Lecture notes: a minibinder against a DUF1905 domain-containing protein

The target is a DUF1905 domain-containing protein from the Bacteroidota/Chlorobiota group; the sequence shown may be one domain of it.

Target sequence: MNNELPQKPLVDQDYVLQKYPGKGGWTFAAIPQIQQDKHAWFGWVKVRGSIDGYEIANYHLMPMGNGTLFLPVKAEIRKKIGKQEGDSVHVVLYSEELPTVAADDFMLCLQDDPVACENYRKLSAEEQKSITDWIYAARRDDQKVERIAQALDKLSN

Starting binder sequence, 65 residues: QNFPFPKNKEEFEEMLKRNRKYAKELSESRTYLSGKEKERYRRIATKLMERKAELAFKEYFLGNQ

A model of the two together, with the target as the first chain:
């Protein structure tokens, strides 16, 4: 049975690049079609897709402060697609389905807890993997924090 | 409440201040945790939120210049 139907994009259209006025202005596309994620830290929406064919992954839409999300178009991307403020870019975005866990989050927290760190190092490789697999299976940031906290608590017994 | 993405260093510092407050609120909402457990949660949440904000500022603001 084939369950791999093509994903429907969140947006697939042209946008005019804007530059935020004033000191330190930066280039973006306003994406009014996509709403903030009430359950994500900062309301950010994690996306993948393309900007004028330039592929992006683990990229973010962020609030402008007026309720709308924007897509920052980094200098690296602008150089490669040859576009600037006032130009039109074709944007295709999908939800990013990959887990949000940075590979070193647990290790950074472990370093701040000397007792837990020492006890973790004494575990077998299999036990260490069991802990990290469980933590990194978290889909949400708050769940990841809770799993790290539980792991540290258990390791500091 | 929304955290508008910072447009300069001053707004970035204000975002970090809001993160600490938000992490405290999140830890307090876990009513089934002891005070010690809430404190551990708050410290971890603060650390990871600030890391996420710092990485995004580097990538999206500094990389936009």
């Amino acid at each position: 049975m084939n369950n791999e139907l093509p994903q429907k994009p969140l947006v697939d259209q042209d946008y005019v690049l804007q530059k935020y006025p004033g000191k330190g202005g930066w280039t973006f596309a306003a994406i009014p079609q996509i709403q903030q994620d009430k359950h994500a830290w900062f309301g950010w929406v994690k996306v993948r897709g393309s900007i004028d064919g330039y592929e992006i992954a683990n990229y973010h839409l962020m609030p402008m402060g007026n309720g709308t999300l924007f897509l920052p178009v980094k200098a690296e991307i602008r150089k490669k697609i040859g576009k600037q403020e006032g130009d039109s870019v074709h944007v295709v975005l999908y939800s990013e389905e990959l887990p949000t866990v940075a590979a070193d989050d647990f290790m950074l927290c472990l370093q701040d807890d000397p007792v837990a760190c020492e006890n973790y190092r004494k575990l077998s490789a299999e036990e260490q993997k069991s802990i990290t697999d469980w933590i990194y299976a978290a889909r949400r940031d708050d769940q990841k924090v809770e799993r790290i906290a539980q792991a540290l608590d258990k390791l500091s017994n | 409440q929304n955290f508008p993405f910072p447009k300069n260093k001053e707004e970035f510092e204000e975002m970090l201040k809001r993160n600490r407050k938000y992490a405290k609120e999140l830890s307090e909402s876990r009513t089934y945790l002891s005070g010690k457990e809430k404190e551990r949660y708050r410290r971890i949440a603060t650390k990871l939120m600030e890391r996420k904000a710092e990485l995004a500022f580097k990538e999206y603001f500094l990389g936009n210049q």

Every structure here is a computed model, and every change in binding is judged from a structure prediction model's confidence in the interface; nothing has been measured in the lab.

Trial 1. The reference, meaning the best design so far, is for now the starting binder, and all mutations are made in the binder. The predicted binding outcome for Gln65→Asn, with the reference as the point of comparison, is a wash. Residue 65 is the last in the chain, in a loop. Gln65 lies only loosely against the target's Gly24, Gly25, Trp26, Ala75 and Arg78, and Asn65 keeps just a light touch on Gly24. A likely reason is that such marginal contacts contribute little, so a shorter side chain of the same polar kind costs little. The reference stays as it is.

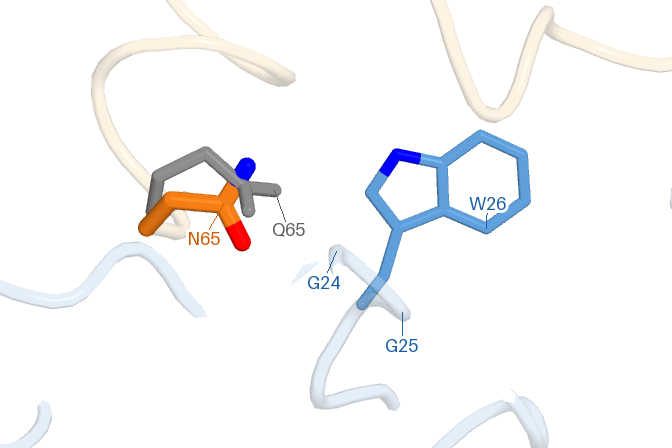
Close-up of Gln65→Asn near target residues Gly24, Gly25 and Trp26, with the old side chain in gray, the new one in orange and the target's residues in blue. Only one of the repeated predictions is pictured each time, with dashes for its possible hydrogen bonds; a bond that most other predictions lack is treated as absent in the text.

Trial 2. Given Arg51→Ala + Glu59→Arg + Tyr60→Arg, the model would expect binding that is greatly diminished. All three positions are on helix 2. In the reference, Arg51 forms salt bridges with the target's Asp104 and Asp105 and packs on Leu108. Glu59 pairs with Lys74, and Tyr60 packs among Tyr59, His60, Met62, Pro72 and Lys74 while hydrogen bonding to His60. The variant is not placed reliably on the target, so no new contacts can be read. Arg59 would probably repel Lys74, but the three mutations cannot be told apart. The reference is kept.

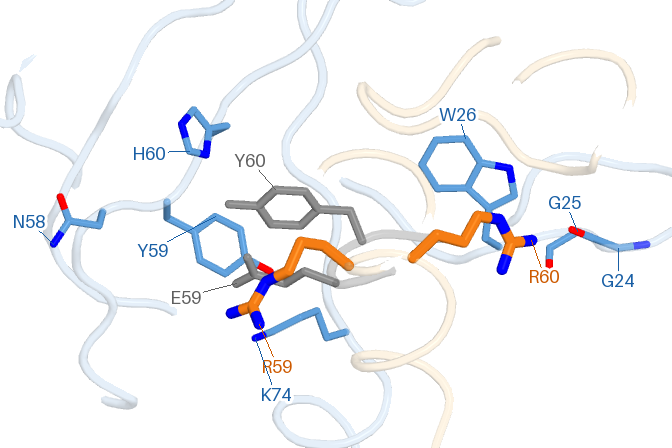
Close-up of Tyr60→Arg and Glu59→Arg near target residues Tyr59, His60 and Lys74, with the variant laid onto the earlier design's pose.

Trial 3. Leu62→Pro is predicted to render the binder less potent at binding the target. Residue 62 is near the end of helix 2 and has no steady contact with the target, before or after. The differences appear next door: Gly63 loses its backbone-to-backbone hydrogen bond with the target's Ala75, and Asn64 no longer packs on Trp26. Proline fits poorly inside a helix, so the harm probably comes through the binder's own shape. The reference does not change.

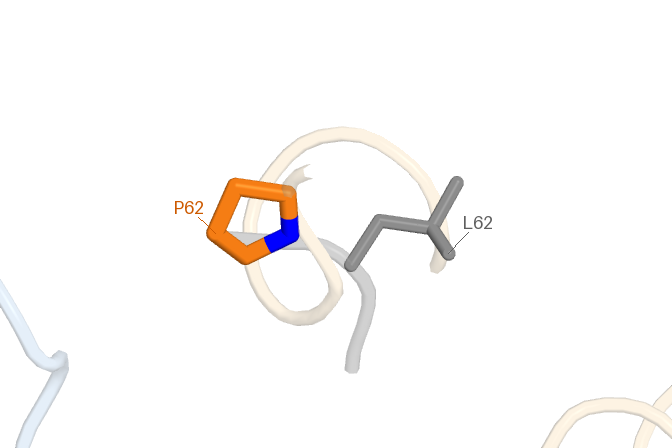
Close-up of Leu62→Pro, where no target residue is close enough to be drawn.

Trial 4. The predicted binding outcome for Met49→Ala, with the reference as the point of comparison, is a loss. Met49, on helix 2, packs on the target's Trp41 and Phe42. Ala49 still meets both, but with a much smaller side chain, which probably fills the space between these two aromatic residues less well. Phe5 also loses its backbone-to-backbone hydrogen bond with the target's Pro63. Met49 stays.

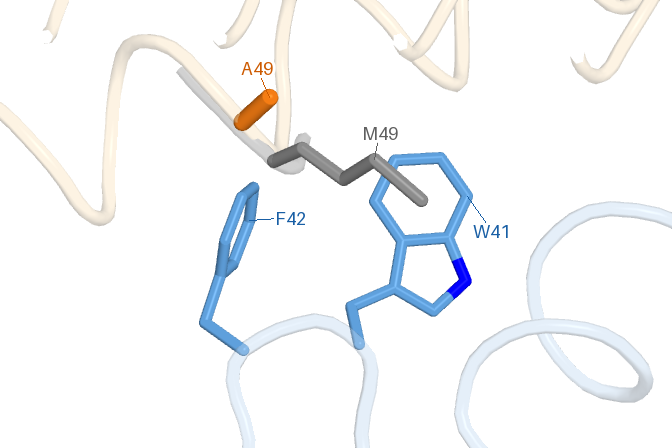
Close-up of Met49→Ala beside target residues Trp41 and Phe42.

Trial 5. Given Gly63→Ile, the model would expect binding that is diminished. Gly63, at the end of helix 2, shares a backbone-to-backbone hydrogen bond with the target's Ala75. Ile63 loses that bond and only grazes Ala75, while nearby Tyr60 gives up its side-chain hydrogen bond to His60. The likely reason is bulk: glycine lets the two backbones come close, and a branched side chain gets in the way. Gly63 stays.

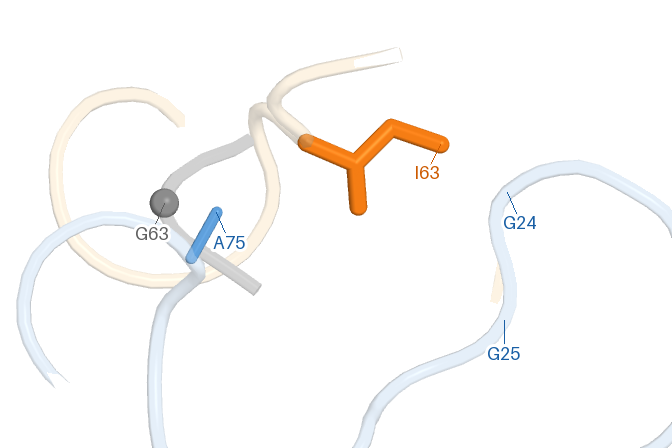
Close-up of Gly63→Ile near target residues Gly24, Gly25 and Ala75, with the old binder laid onto the new pose.

Trial 6. Arg30→Lys + Lys47→Ile + Asn64→Gln is predicted to render the binder less potent at binding the target. Lys30, in a loop, keeps the salt bridge with the target's Asp142 and adds one with Glu146. On helix 2, Ile47 still packs on Leu108 but cannot form the salt bridge that Lys47 made with Asp112. Gln64 still packs on Trp26 but loses the hydrogen bonds Asn64 made with Thr27 and Arg78. The lost polar contacts at 47 and 64 are plausible causes, though the trial cannot separate them. None of the three is carried forward.

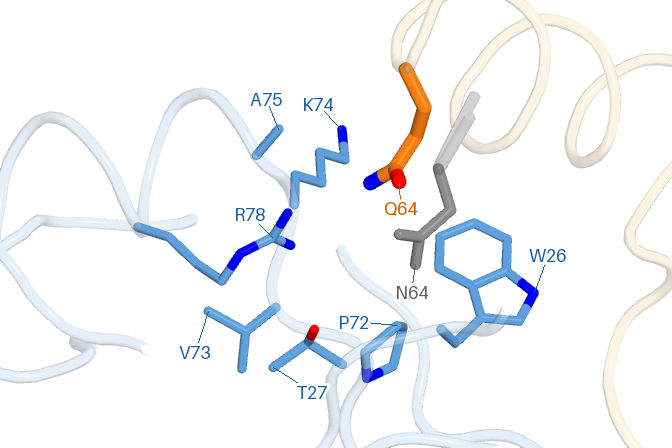
Close-up of Asn64→Gln near target residues Trp26, Thr27 and Arg78.

Trial 7. The predicted binding outcome for Pro4→Asn + Asn64→Ile, with the reference as the point of comparison, is a loss. In the N-terminal loop, Asn4 keeps Pro4's contact with the target's Gly65 and adds Met64. At the end of helix 2, Ile64 loses the packing on Trp26 and the hydrogen bonds to Thr27 and Arg78, leaving only light touches. Isoleucine's side chain cannot hydrogen bond, which may explain the result, although the change at position 4 is not ruled out. The reference stands.

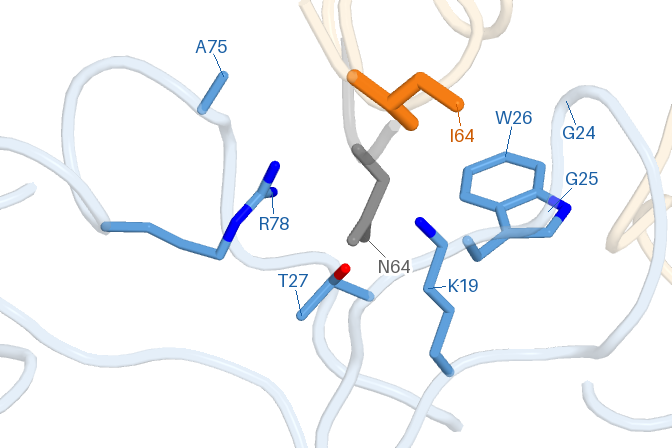
Close-up of Asn64→Ile near target residues Trp26, Thr27 and Arg78.

Trial 8. Given Lys7→Glu + Glu37→Gln + Tyr41→Phe, the model would expect binding that is improved. In the N-terminal loop, Lys7 packs on the target's Tyr20 and Trp26; Glu7 instead hydrogen bonds to Trp26 and to the backbone of Lys23 and Gly24. On helix 2, Gln37 removes a negative charge that sat close to Asp153, and Phe41 keeps Tyr41's packing on Val145 and Glu146. Better matched charge at positions 7 and 37 is a reasonable explanation, but no single mutation can take the credit. All three are carried forward in the new reference.

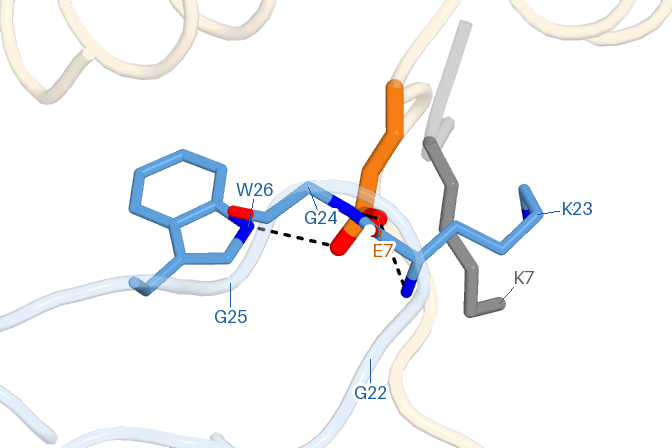
Close-up of Lys7→Glu near target residues Lys23, Gly24 and Trp26, with the old binder laid onto the new pose.

Trial 9. Glu11→Ser + Tyr32→Met + Arg51→Asn is predicted to render the binder less potent at binding the target. In the reference, Glu11 on helix 1 forms a salt bridge with the target's Lys23, Tyr32 in a loop hydrogen bonds to Glu146, and Arg51 on helix 2 forms a salt bridge with Asp105. Ser11 and Met32 have no steady contact, and Asn51 keeps only the packing on Leu108. Three polar links vanish together, which probably matters, but their shares are unknown. The reference is unchanged.

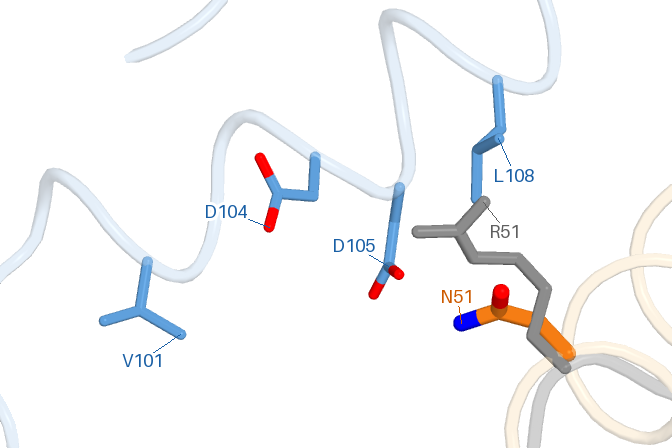
Close-up of Arg51→Asn near target residues Asp104, Asp105 and Leu108.

Trial 10. The predicted binding outcome for Arg51→Met, with the reference as the point of comparison, is a large loss. This mutation stands alone. Met51 still packs on the target's Leu108, as Arg51 does, but the salt bridge with Asp105 is gone. The likely reason is that an uncharged side chain cannot answer the acidic residues here. Arg51 stays.

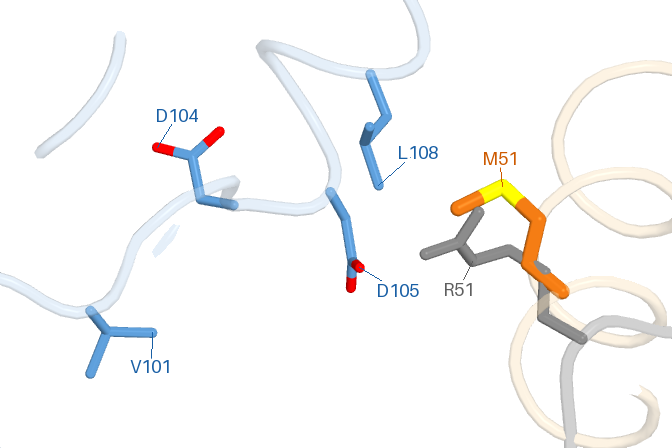
Close-up of Arg51→Met near target residues Asp104, Asp105 and Leu108.

Trial 11. Given Phe3→Trp + Met15→Phe, the model would expect binding that is improved. Phe3, in the N-terminal loop, packs on the target's Tyr20, Trp26, Met64 and Phe70; Trp3 moves to Phe42. Met15, on helix 1, has no steady contact in the reference, whereas Phe15 also packs on Phe42. Asn2 gains hydrogen bonds to the backbone of Met64 and Gly65. Two aromatic side chains gathering on an aromatic target residue may explain the result, but the pair is untested apart. Both mutations enter the new reference.

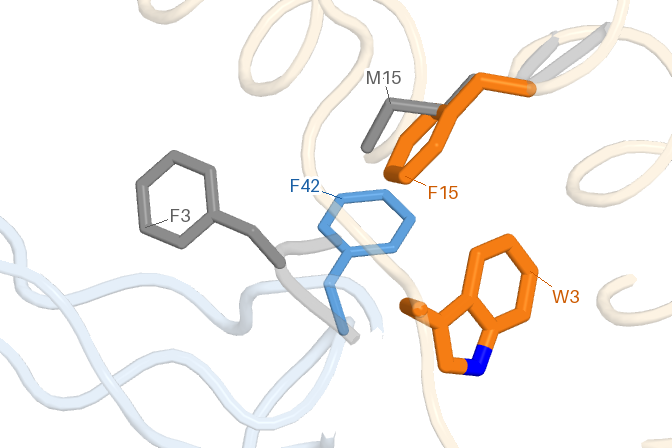
Close-up of Phe3→Trp and Met15→Phe beside target residue Phe42, with the old binder laid onto the new pose.

Trial 12. Arg51→Lys is predicted to render the binder neither more nor less potent at binding the target. In the present reference, Arg51 packs on the target's Leu108 without a modelled salt bridge. Lys51 keeps that packing and pairs with Asp105. Since both side chains are long and positively charged, the inference is that either suits this acidic patch. Arg51 is retained.

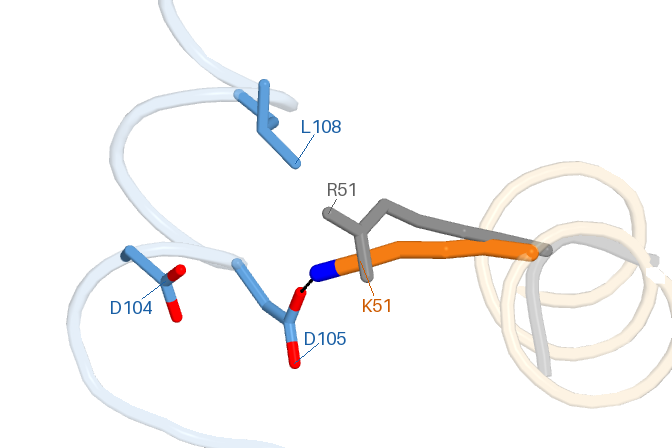
Close-up of Arg51→Lys near target residues Asp104, Asp105 and Leu108.

Trial 13. The predicted binding outcome for Phe5→Tyr + Phe41→Tyr, with the reference as the point of comparison, is a loss. Phe5, in the N-terminal loop, packs on the target's Trp26, Trp44, Met62 and Phe70. Tyr5 keeps Met62 and Phe70 but loses both tryptophans, and its side chain now hydrogen bonds to the backbone of Pro63. On helix 2, Tyr41 holds the same contacts as Phe41. The added hydroxyl may suit the greasy surroundings of position 5 poorly, though position 41 is not excluded. Both phenylalanines stay.

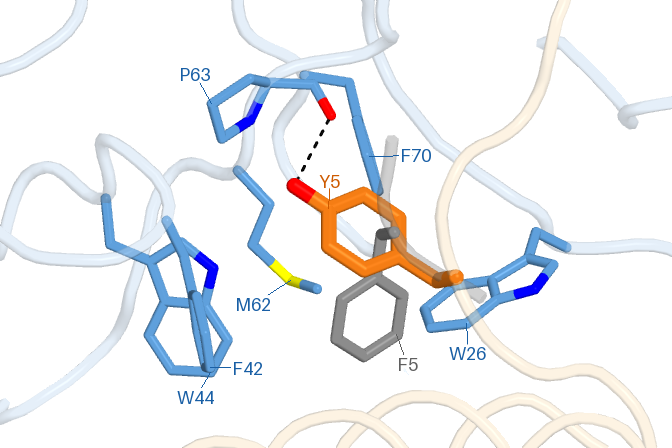
Close-up of Phe5→Tyr near target residues Trp26, Trp44, Met62 and Phe70.

Trial 14. Given Glu7→Met + Arg30→Phe + Glu59→Asp, the model would expect binding that is greatly diminished. Met7 loses Glu7's hydrogen bond to the target's Tyr20 and most of its packing. Phe30 lies against Asp142 and Glu146, with which Arg30 formed salt bridges. Asp59, on helix 2, keeps the salt bridge with Lys74 but not the packing. Losing charge at positions 7 and 30 is a plausible cause, though the three changes are not separated. The reference holds.

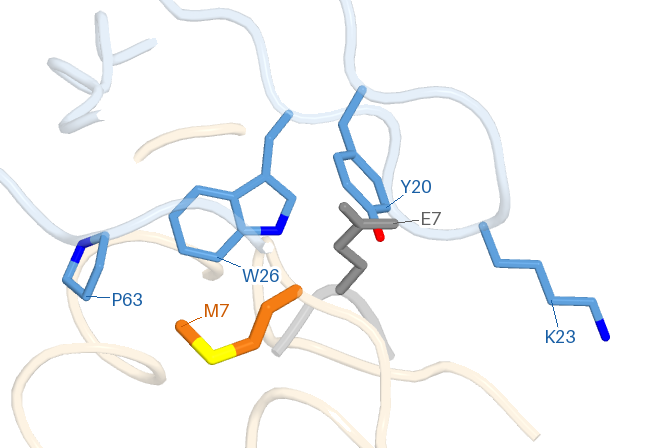
Close-up of Glu7→Met near target residues Tyr20, Lys23, Trp26 and Pro63.

Trial 15. Ile44→Trp is predicted to render the binder neither more nor less potent at binding the target. Ile44, on helix 2, packs on the target's Cys109, Val145, Ile148, Ala149 and Leu152. Trp44 keeps Cys109, Ala149 and Leu152, drops Val145 and Ile148, and reaches Asp112. Probably the larger surface makes up for the contacts it gives up. Ile44 is retained.

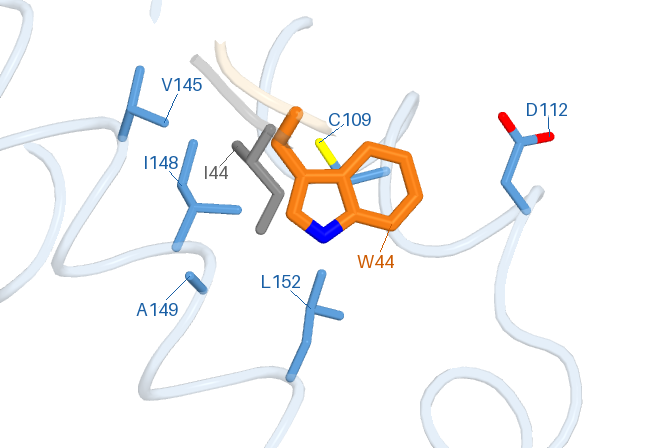
Close-up of Ile44→Trp near target residues Cys109, Asp112, Ala149 and Leu152.

Trial 16. The predicted binding outcome for Phe15→Ile + Leu48→Phe, with the reference as the point of comparison, is a wash. On helix 1, Ile15 loses Phe15's contact with the target's Phe42. On helix 2, Phe48 keeps Leu48's contacts with Trp41, Asp105 and Cys109 and adds Val145 and Ile148. The loss and the gain may offset each other, but the pair cannot show whether either matters alone. Neither is adopted.

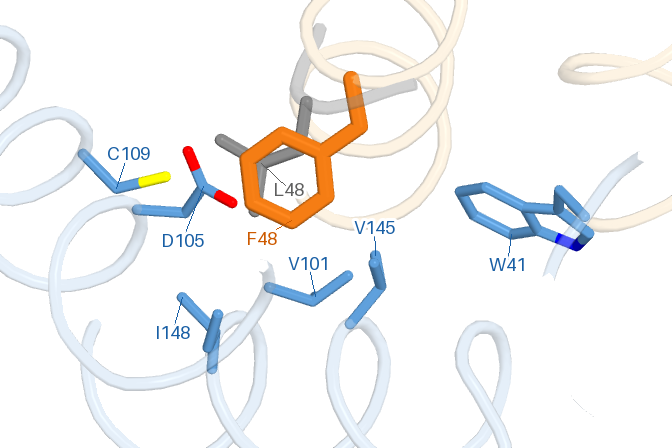
Close-up of Leu48→Phe near target residues Trp41, Cys109, Val145 and Ile148.

Trial 17. Given Lys52→Ser, the model would expect binding that is unaltered. Lys52, on helix 2, packs on the target's Trp41 and Thr100, hydrogen bonds to the backbone of Thr100 and forms a salt bridge with Asp105. Ser52 keeps only Trp41. On this evidence, the lysine's polar contacts add little to the prediction, and the contacts do not show why. Lys52 stays for now.

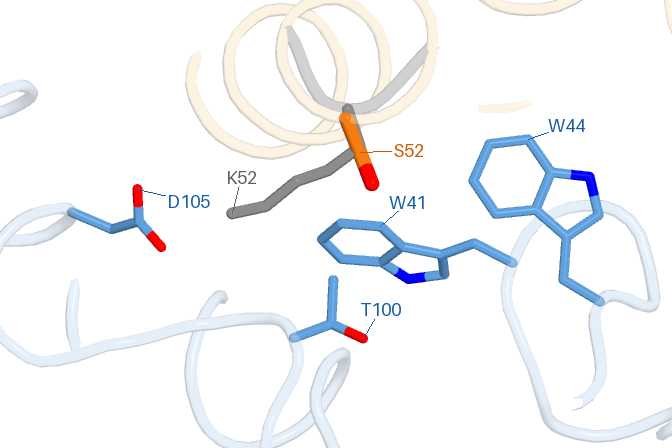
Close-up of Lys52→Ser near target residues Trp41, Thr100 and Asp105.

Trial 18. Lys52→Glu is predicted to render the binder more potent at binding the target. Glu52 gives up Lys52's contacts with Trp41, Thr100 and Asp105, packs on the target's Trp44 and sits close to Asp141, a like charge. Simple charge matching would argue against this change, and the contacts do not explain the result. Tyr22 and Leu26 on helix 1 now pack on Trp41, but whether that is the cause is uncertain. Glu52 joins the new reference.

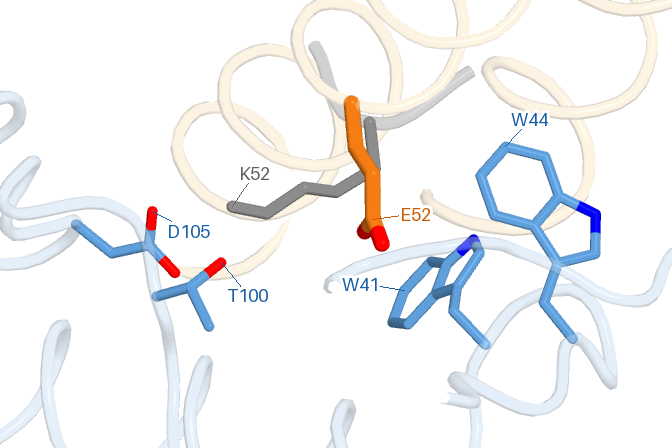
Close-up of Lys52→Glu near target residues Trp41, Trp44, Thr100 and Asp105.

Trial 19. The predicted binding outcome for Trp3→Leu + Glu52→Phe, with the reference as the point of comparison, is a loss. Leu3 gives up Trp3's packing on the target's Phe42 and only brushes Pro63. Phe52 packs on Trp41, Phe42, Trp44, His60 and Thr100, far more than Glu52 touches. Phe5, meanwhile, loses its backbone pairing with Pro63 and its packing on Phe70. Losing the aromatic side chain at position 3 may contribute, but the two mutations are not separated. The reference is not replaced.

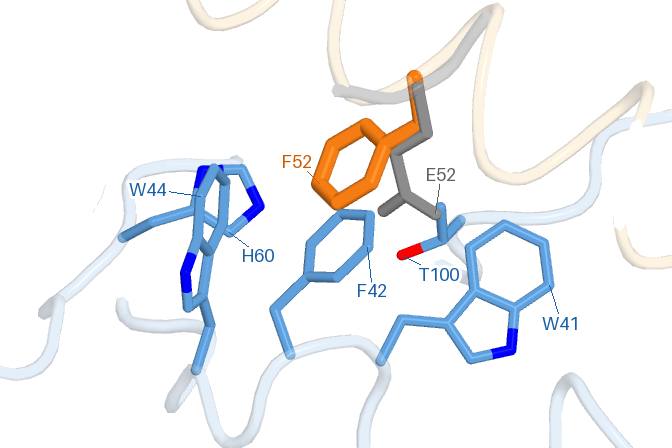
Close-up of Glu52→Phe near target residues Trp41, Phe42, Trp44, His60 and Thr100.

The overall best is therefore the design from trial 18, with a large predicted gain over the starting binder. It carries Phe3→Trp, Lys7→Glu, Met15→Phe, Glu37→Gln, Tyr41→Phe and Lys52→Glu.

Final binder sequence: QNWPFPENKEEFEEFLKRNRKYAKELSESRTYLSGKQKERFRRIATKLMEREAELAFKEYFLGNQ

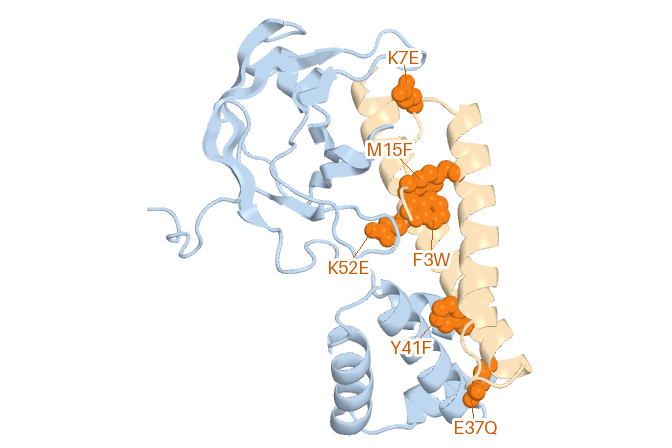
The whole final complex, with the target in pale blue, the binder in pale orange and the side chains that differ from the start as orange spheres.

What this target wants from a binder

The predictions favor aromatic and greasy side chains against the target's own aromatic surface. Phe5 sits among Trp26, Trp44, Met62 and Phe70, Tyr60 packs around His60, and Met49 covers Trp41 and Phe42. Only Met49 is tested alone, where alanine is too small. Trp3 and Phe15 came in together, so their separate worth is open.

Charge should mostly oppose the target's. Position 51 favors a long, positive side chain: arginine and lysine score alike, methionine alone is much worse, and alanine and asparagine fare badly in company. Arg30, Arg40 and Lys47 also face acidic residues. Near the target's Lys23 and Lys74, the predictions lean toward acids at positions 7, 11 and 59, though those were only changed alongside others. Glu52 is the exception: it is favored over lysine and serine despite a nearby acid, for no clear reason.

The end of helix 2 needs care. Gly63 should stay small, proline at 62 is best avoided, and Asn64 seems worth keeping for its hydrogen bonds, although it was never tested alone. Positions 44 and 65 look tolerant of the one change tried at each. Finally, more contact is not always better: Phe52 touches more of the target than Glu52, yet the design carrying it, along with Leu3, is predicted to bind less well.